# Shaping a nanobody against a bacterial TIR domain

The target was a TIR domain-containing protein from Gammaproteobacteria, possibly just one domain of the full protein. The site was a largely hydrophobic patch formed mainly by two helical stretches. All structures and binding effects described here were inferred by computation, and none was measured.

Target sequence: MKIFVSYTTRDSIINHQSLAALVEPISIFGKPFIDLIHNDSEDKQARVESELKESNILLLLRTNSIQYSKWVKWEVTTALNLGIPIKMINVENMMPTNSQLIAAIQG

Starting nanobody: QWQLVESGGGLVQAGGSLRLSCTASGFTFSEKIMGWYRQTAGNEREWVAFINTYGRTLYADSVKGRFTISRDNAKNTVYLQMNSLKPEDTAVYYCAAMTQTKLPPSWGQGTPVTVSS

Folding the sequences together gives this model.
């Protein structure tokens, strides 16, 4: 199972270190794709498109600035059009706990 | 039909240990994420531990370092070794089997654990 993680770095709580901490708990349920962590390709946009289209779940980290990200809007719209389930977690001042991640992925 | 049968629960003194077992039938055990949940009266079931098909484990913070999940694919069995038990661990413990995308998990009937002070 492939789990595509959608987020914006417009909110400073979302960064390389905080995203990396999500890899282990998500890996119980599937293979995570986090663009900032996993995308080493020469054409990064094409890589994001292929990973999303092959994914089974889009996990959305909904932070305060999420609505201003055209990239996130595209990812969400694409998932809806492809029938890929979208799982949301509201993220304000703290990254999700393992319990919140599990509840979102299972819900 | 999928079946999950929990065993090994009982009454134990605080600081003691118990080993729970869950035997599965009716599905390909090696292809499922296995887990333990627990439920106290009036509350929703809460996860305790998971083990995936590759043997990766994840624990709730409240049990980390005290509980160990393991699986034996040859016996279609998942285990929960519970050490240093506390009264707060008193609950009915449920085994769960799930595909990566199927929710809710398939549930067993549960095995009660009571930890006395």
């Amino acid at each position: 199972m492939k789990i595509f993680v959608s987020y914006t770095t417009r909110d400073s709580i979302i960064n390389h270190q905080s995203l990396a901490a999500l890899v282990e708990p998500i890996s119980i349920f599937g293979k995570p794709f986090i663009d900032l962590i996993h995308n080493d390709s020469e054409d990064k946009q094409a890589r994001v498109e292929s990973e999303l289209k092959e994914s089974n779940i889009l996990l959305l980290l909904r932070t305060n600035s999420i609505q201003y990200s055209k990239w996130v809007k595209w990812e969400v719209t694409t998932a809806l059009n492809l029938g890929i389930p979208i799982k949301m977690i509201n993220v304000e001042n703290m990254m999700p706990t393992n319990s919140q991640l599990i509840a979102a992925i299972q819900g | 039909q999928w079946q999950l049968v929990e065993s090994g629960g009982g009454l134990v003194q605080a600081g003691g240990s118990l080993r729970l077992s869950c035997t599965a039938s009716g599905f390909t055990f090696s292809e499922k994420i296995m887990g333990w949940y627990r439920q106290t009266a009036g509350n929703e079931r809460e996860w305790v531990a998971f083990i995936n098909t590759y043997g990766r484990t994840l624990y709730a913070d409240s049990v980390k370092g005290r509980f160990t999940i393991s699986r034996d694919n040859a016996k279609n069995t998942v285990y929960l070794q519970m050490n240093s038990l506390k009264p707060e661990d008193t609950a009915v413990y449920y085994c769960a089997a799930m595909t990566q995308t199927k929710l809710p998990p398939s549930w067993g009937q549960g095995t009660p654990v009571t930890v006395s002070s």

Numbering runs sequentially along each chain and follows no antibody scheme.

One helical stretch of the target supplied E24, P25, S27, I28 and F29, and the other N98, S99, I102, I105 and Q106, with M1 nearby in a loop. Binder residues I33, F50 and L58 gathered around target I28, while CDR3 reached M1, F29 and Q106. From the binder's framework, Y37 hydrogen-bonded to target Q106, and W47 lay against N98, S99 and I102, with a hydrogen bond to S99.

Each trial was built on and compared with the working design, meaning the best so far, initially the starting nanobody.

## CDR2 and CDR3 across the helices

Trial 1 made L58→Q in CDR2, which was predicted to be strongly deleterious. Leucine had rested on target P25, I28 and I102, whereas the glutamine variant could not be placed reliably. Those nonpolar side chains probably offered an amide little in return for the water it would shed.

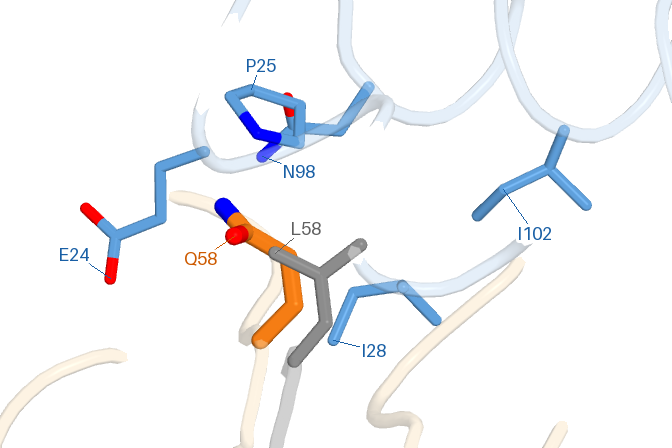
Binder L58→Q near target P25, I28 and I102, with the old side chain gray, the new one orange and target residues blue. In every panel, a dashed line is a polar contact in that particular model; the discussion ignores those that don't recur across predictions.

In trial 2, L58→T made predicted binding much weaker, and no dependable pose emerged. Shorter than leucine and carrying a hydroxyl, threonine was plausibly a poor match for the same patch in both reach and polarity.

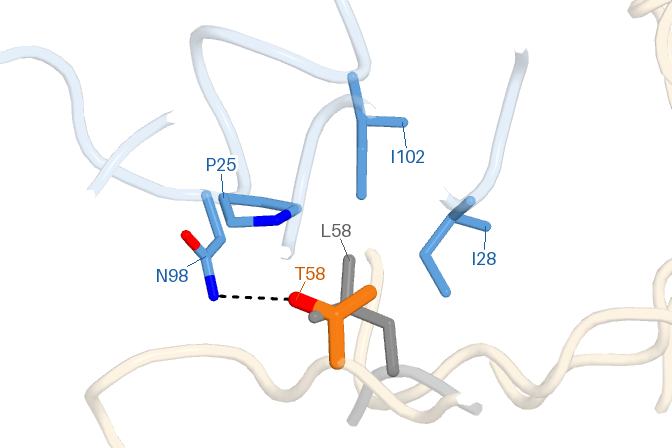
Binder L58→T with target P25, I28, N98 and I102.

Trial 3, R56→K in CDR2, was predicted to be neutral and was not kept. Arginine and lysine both only grazed target S27 and I28, so the substitution preserved the charge and disturbed little.

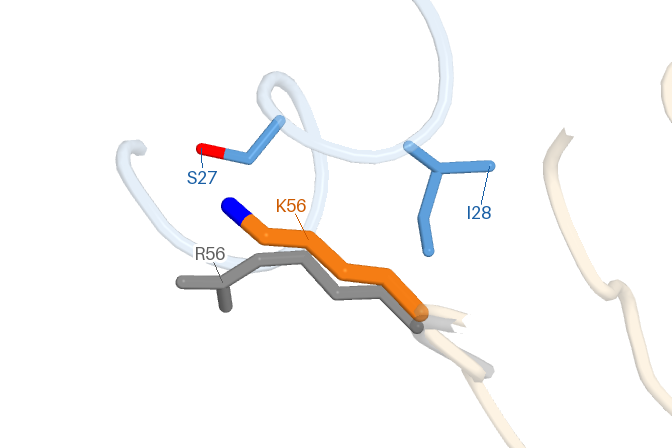
Binder R56→K beside target S27 and I28.

Trial 4 introduced M98→D in CDR3 and was predicted to impair binding severely. Methionine had lain against target F29 and Q106, but with aspartate the complex became uncertain. A flexible, nonpolar chain suits an aromatic ring, while a short carboxylate would probably be costly to bury there.

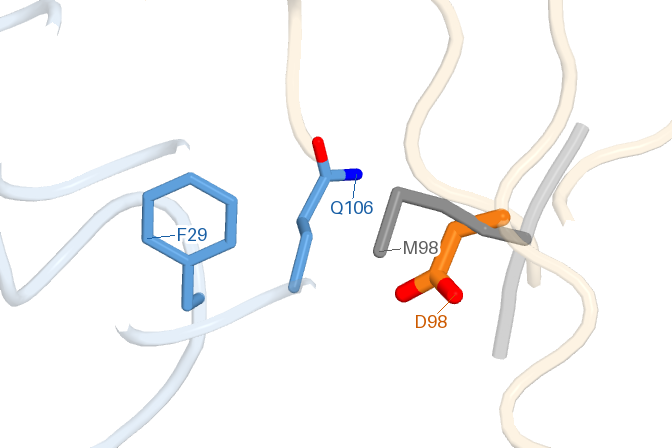
Binder M98→D beside target F29 and Q106.

Trial 5 paired T57→V with L58→W in CDR2, a combination predicted to be very damaging. T57 had only brushed target I28, while L58 had covered P25, I28 and I102. The variant had no reliable pose. Crowding by the large indole was a reasonable suspect, although the substitutions were not tested separately.

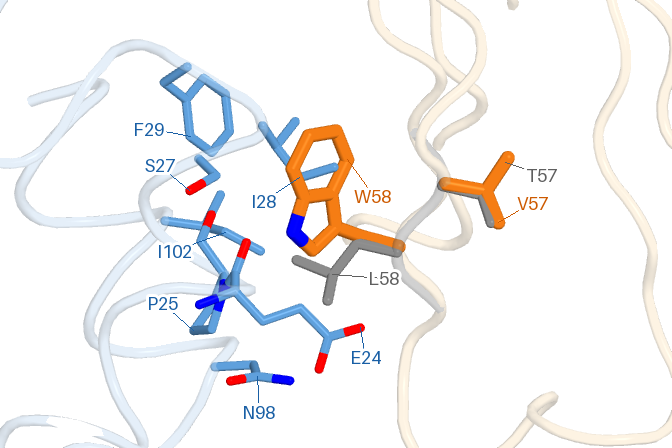
Binder L58→W and T57→V, overlaid on the earlier design's pose near target P25, I28, F29 and I102.

Trial 6 combined N52→V in CDR2 with T101→I in CDR3, and predicted binding was far weaker. N52 had touched target I28 and hydrogen-bonded to the backbone of S27, while T101 had met M1. Valine's side chain cannot make that bond, but with two changes and no trustworthy pose, the cause stayed open.

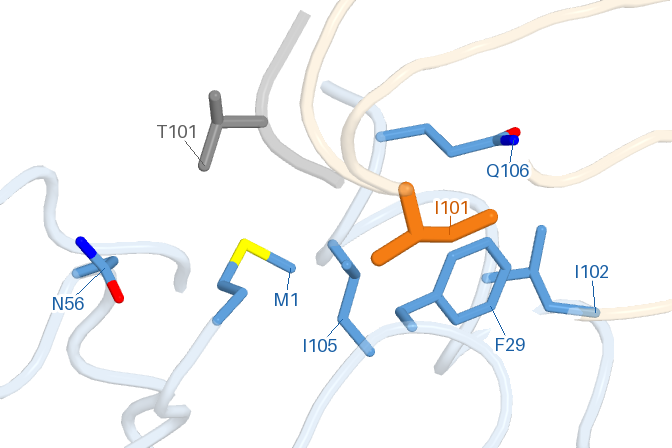
Binder T101→I, superimposed on the earlier design's pose near target M1, F29, I105 and Q106.

In trial 7, L58→V was predicted to be highly harmful. No convincing arrangement replaced leucine's contacts with target P25, I28 and I102. Since valine is also nonpolar, this suggested that the position needed leucine's length and shape as well as its hydrophobicity.

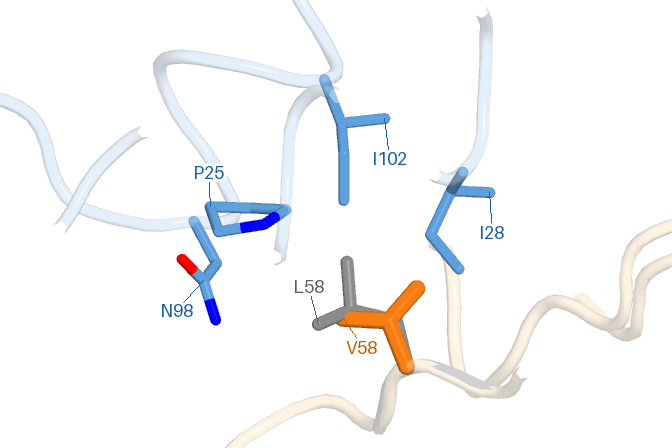
Binder L58→V, laid onto the earlier design's pose beside target P25, I28, N98 and I102.

## CDR3 near target M1 and Q106

Trial 8, Q100→I in CDR3, was predicted to impair binding. Glutamine had made only glancing contact with target M1 and F29, yet the isoleucine variant lacked a well-defined pose. Such light contacts did not explain the loss.

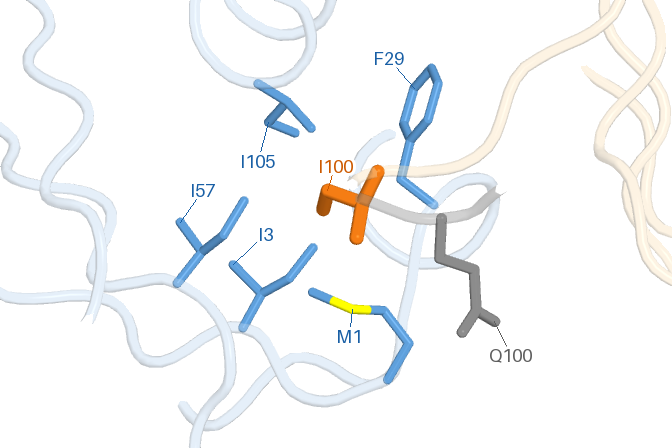
Binder Q100→I with target M1, I3, F29, I57 and I105.

With L103→D in CDR3, trial 9 gave much weaker predicted binding. Leucine had leaned on target Q106, and the aspartate variant could not be positioned with confidence. The likely costs were lost nonpolar surface and a charge brought close to a hydrophobic patch.

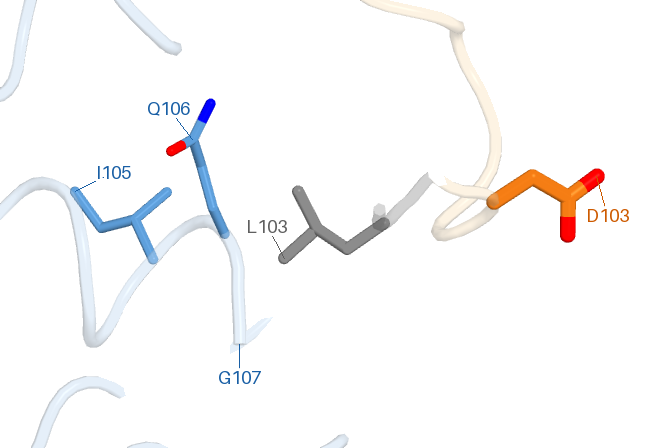
Binder L103→D near target I105, Q106 and G107.

Trial 10 made R56→Q and Q100→V, which together were predicted to be tolerated, without a gain, and were not kept. Q56 skimmed target S27 and I28 as arginine had, while V100 settled against M1, which glutamine had only brushed. A closer contact did not guarantee a better design.

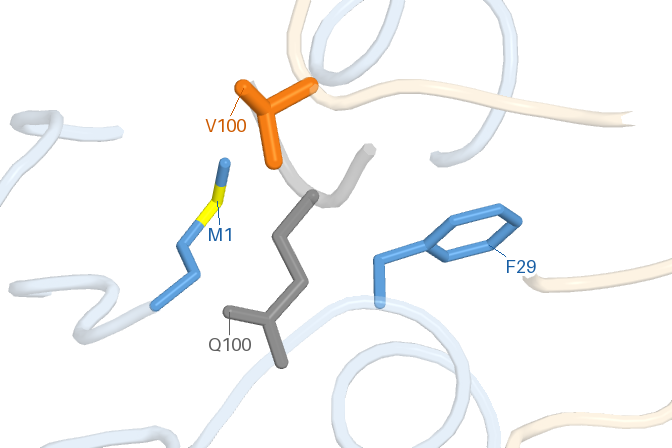
Binder Q100→V beside target M1 and F29.

In trial 11, Q100→D was predicted to be deleterious. Faint contacts with target M1 and F29 gave way to an uncertain pose. Charge may have suited those nonpolar neighbours poorly, but polarity alone could not explain a position where isoleucine also lost ground.

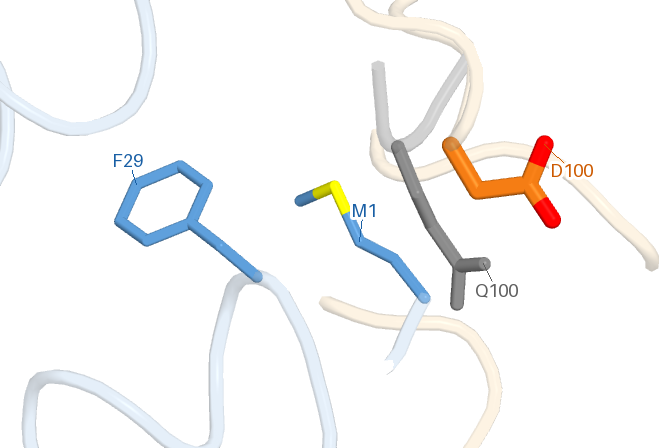
Binder Q100→D beside target M1 and F29.

## In and around the CDR2 and CDR3 contacts

Trial 12 joined Y54→F in CDR2 with P104→R in CDR3 and was predicted to improve binding greatly. Neither position held a steady target contact before or after. However, binder L103 gained contacts with target M1, F29 and I105, while binder T101 lost its contact with M1. Removing proline's backbone constraint may have let the neighbouring leucine settle differently, though neither substitution could be credited alone. Both entered the working design.

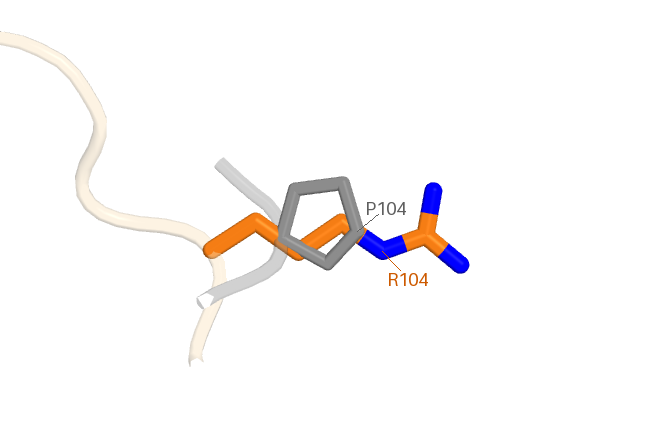
Binder P104→R, with no target residue close enough to draw.

Trial 13, L103→Y, was predicted to be harmful. Leucine had nestled among target M1, F29, I105 and Q106, with its backbone hydrogen-bonded to Q106. Tyrosine reached target I57 but lost both F29 and that bond, suggesting that the larger ring shifted the loop.

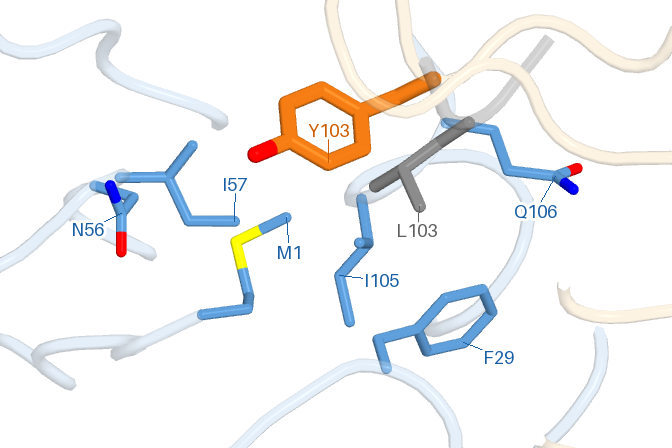
Binder L103→Y among target M1, F29, I57, I105 and Q106.

Trial 14 tested L58→N, and predicted binding was far weaker. In this working design leucine had touched target P25, I28, N98 and I102, whereas asparagine yielded no credible pose. As with glutamine, an amide seemed a poor replacement on this mostly nonpolar surface.

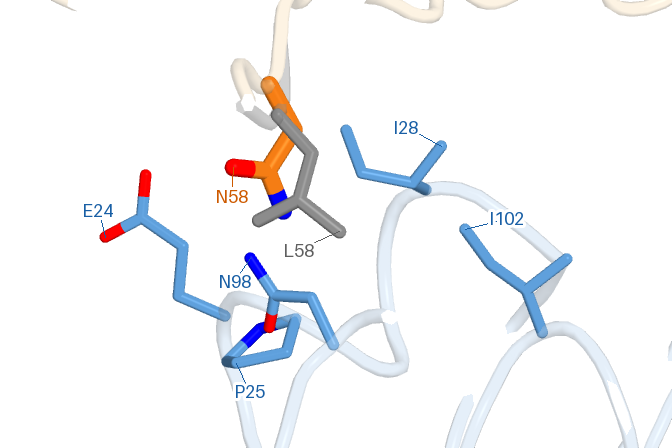
Binder L58→N with target E24, P25, I28, N98 and I102.

In trial 15, T99→S in CDR3 was predicted to be beneficial and was carried forward. Neither side chain engaged the target consistently, although binder L58 picked up a contact with target E24. Losing a methyl group may have eased the loop's conformation, but the contacts did not establish a mechanism.

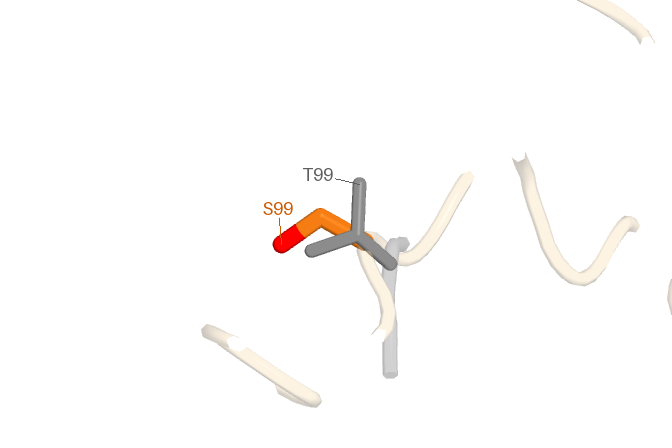
Binder T99→S, with no target residue near enough to show.

Trial 16 combined T57→R and L103→V and was predicted to impair binding. T57 had grazed target E24 and I28, while arginine grazed only I28. V103 retained target F29, I105 and Q106, including the backbone hydrogen bond, but lost M1. Valine's shorter reach was a plausible cause, although the arginine could also have contributed.

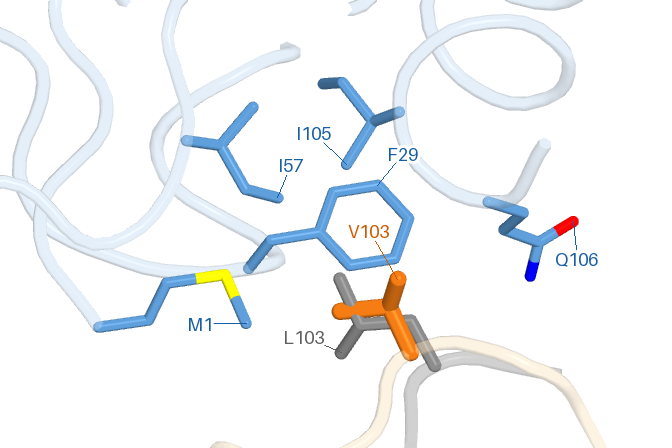
Binder L103→V among target M1, F29, I57, I105 and Q106.

## CDR1 and the surface around target I28

Trial 17 paired I33→L in CDR1 with T57→V, giving weaker predicted binding. L33 still met target I28 and F29, and V57 brushed I28 but no longer E24. Elsewhere, binder R56 gained contact with target S27, L58 traded E24 for N98, and the backbone of binder Y59 hydrogen-bonded to N98. Meanwhile, the hydrogen bonds from binder W47 to target S99 and binder N52 to target S27 disappeared. The pair apparently shifted the interface, with losses outweighing gains.

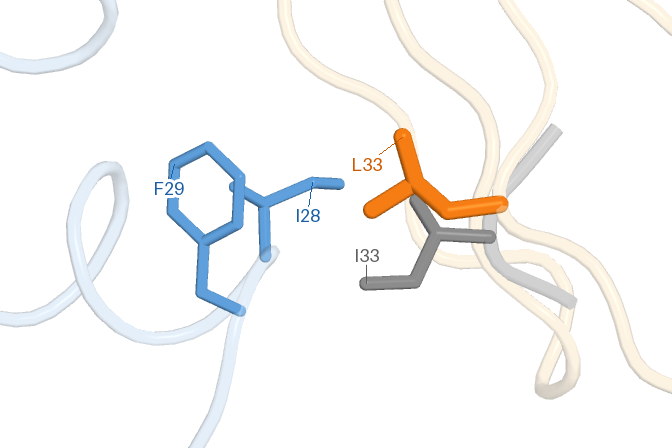
Binder I33→L beside target I28 and F29.

In trial 18, L58→H was predicted to be severely damaging. Leucine had sat against target E24, P25 and I28, while the histidine variant found no reliable placement. A flat, polar ring probably could not reproduce that aliphatic fit.

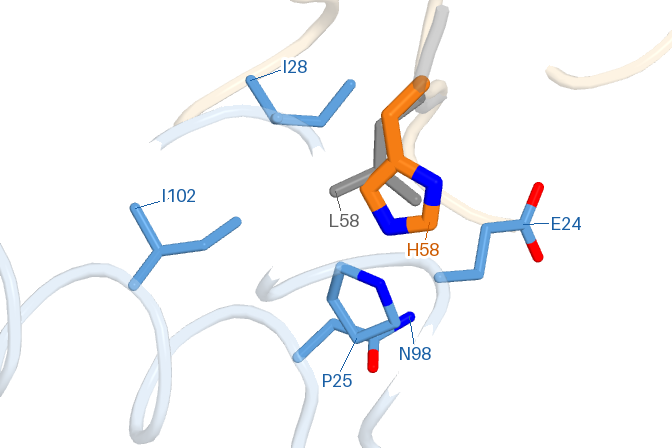
Binder L58→H with target E24, P25, I28, N98 and I102.

Trial 19, K32→Y in CDR1, was predicted to be advantageous and joined the working design. Neither residue had a persistent target contact, so the contacts left the gain unexplained. An indirect effect on the loop carrying binder I33 was one possibility.

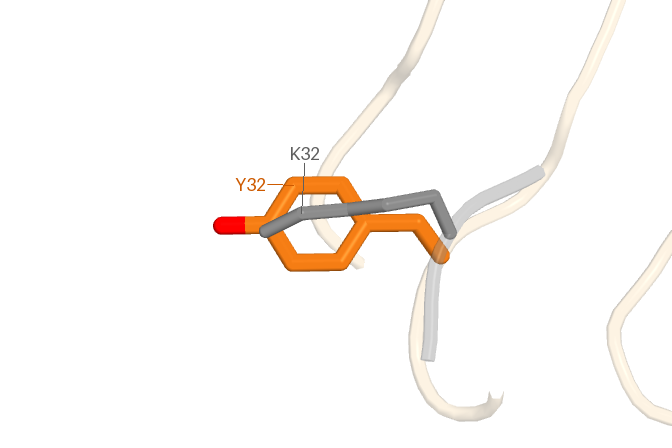
Binder K32→Y, with no target residue within drawing range.

## The whole interface

The best design carried K32→Y, Y54→F, T99→S and P104→R. Its predicted binding was far stronger than the starting nanobody's, and its interface was modelled with confidence.

Final sequence: QWQLVESGGGLVQAGGSLRLSCTASGFTFSEYIMGWYRQTAGNEREWVAFINTFGRTLYADSVKGRFTISRDNAKNTVYLQMNSLKPEDTAVYYCAAMSQTKLRPSWGQGTPVTVSS

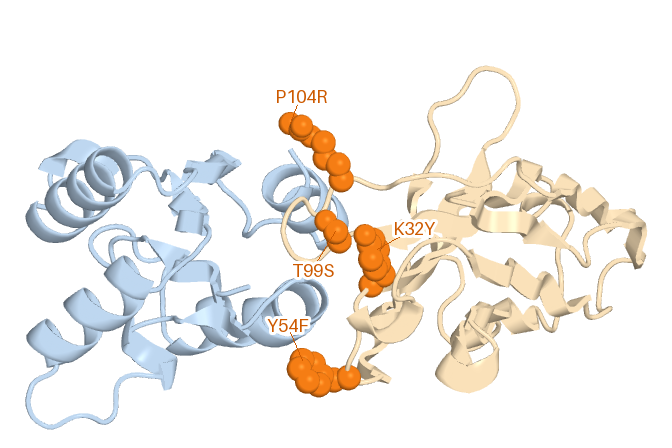
The final complex, with the target pale blue, the binder pale orange and side chains that differ from the start as orange spheres.

The predictions favored a binder that covered target I28, F29 and I102 with hydrophobic side chains: aliphatic I33 and L58, and aromatic W47 and F50. In CDR3, they favored leucine at 103 against target M1, F29 and Q106, with binder P105 also resting on Q106, and preferred methionine to aspartate at 98. Hydrogen bonds completed the interface, from binder Y37 and the L103 backbone to target Q106, from W47 to target S99, and from N52 to the backbone of target S27.

The predictions argued most consistently against replacing binder L58, whether with smaller, polar or aromatic residues. They also disfavored aspartate at binder positions 98, 100 and 103, and variants with a larger or shorter side chain at 103. Position 56 appeared permissive. Overall, they favored preserving the main contact residues and varying nearby loop positions, since every retained substitution lay at a position without steady target contact.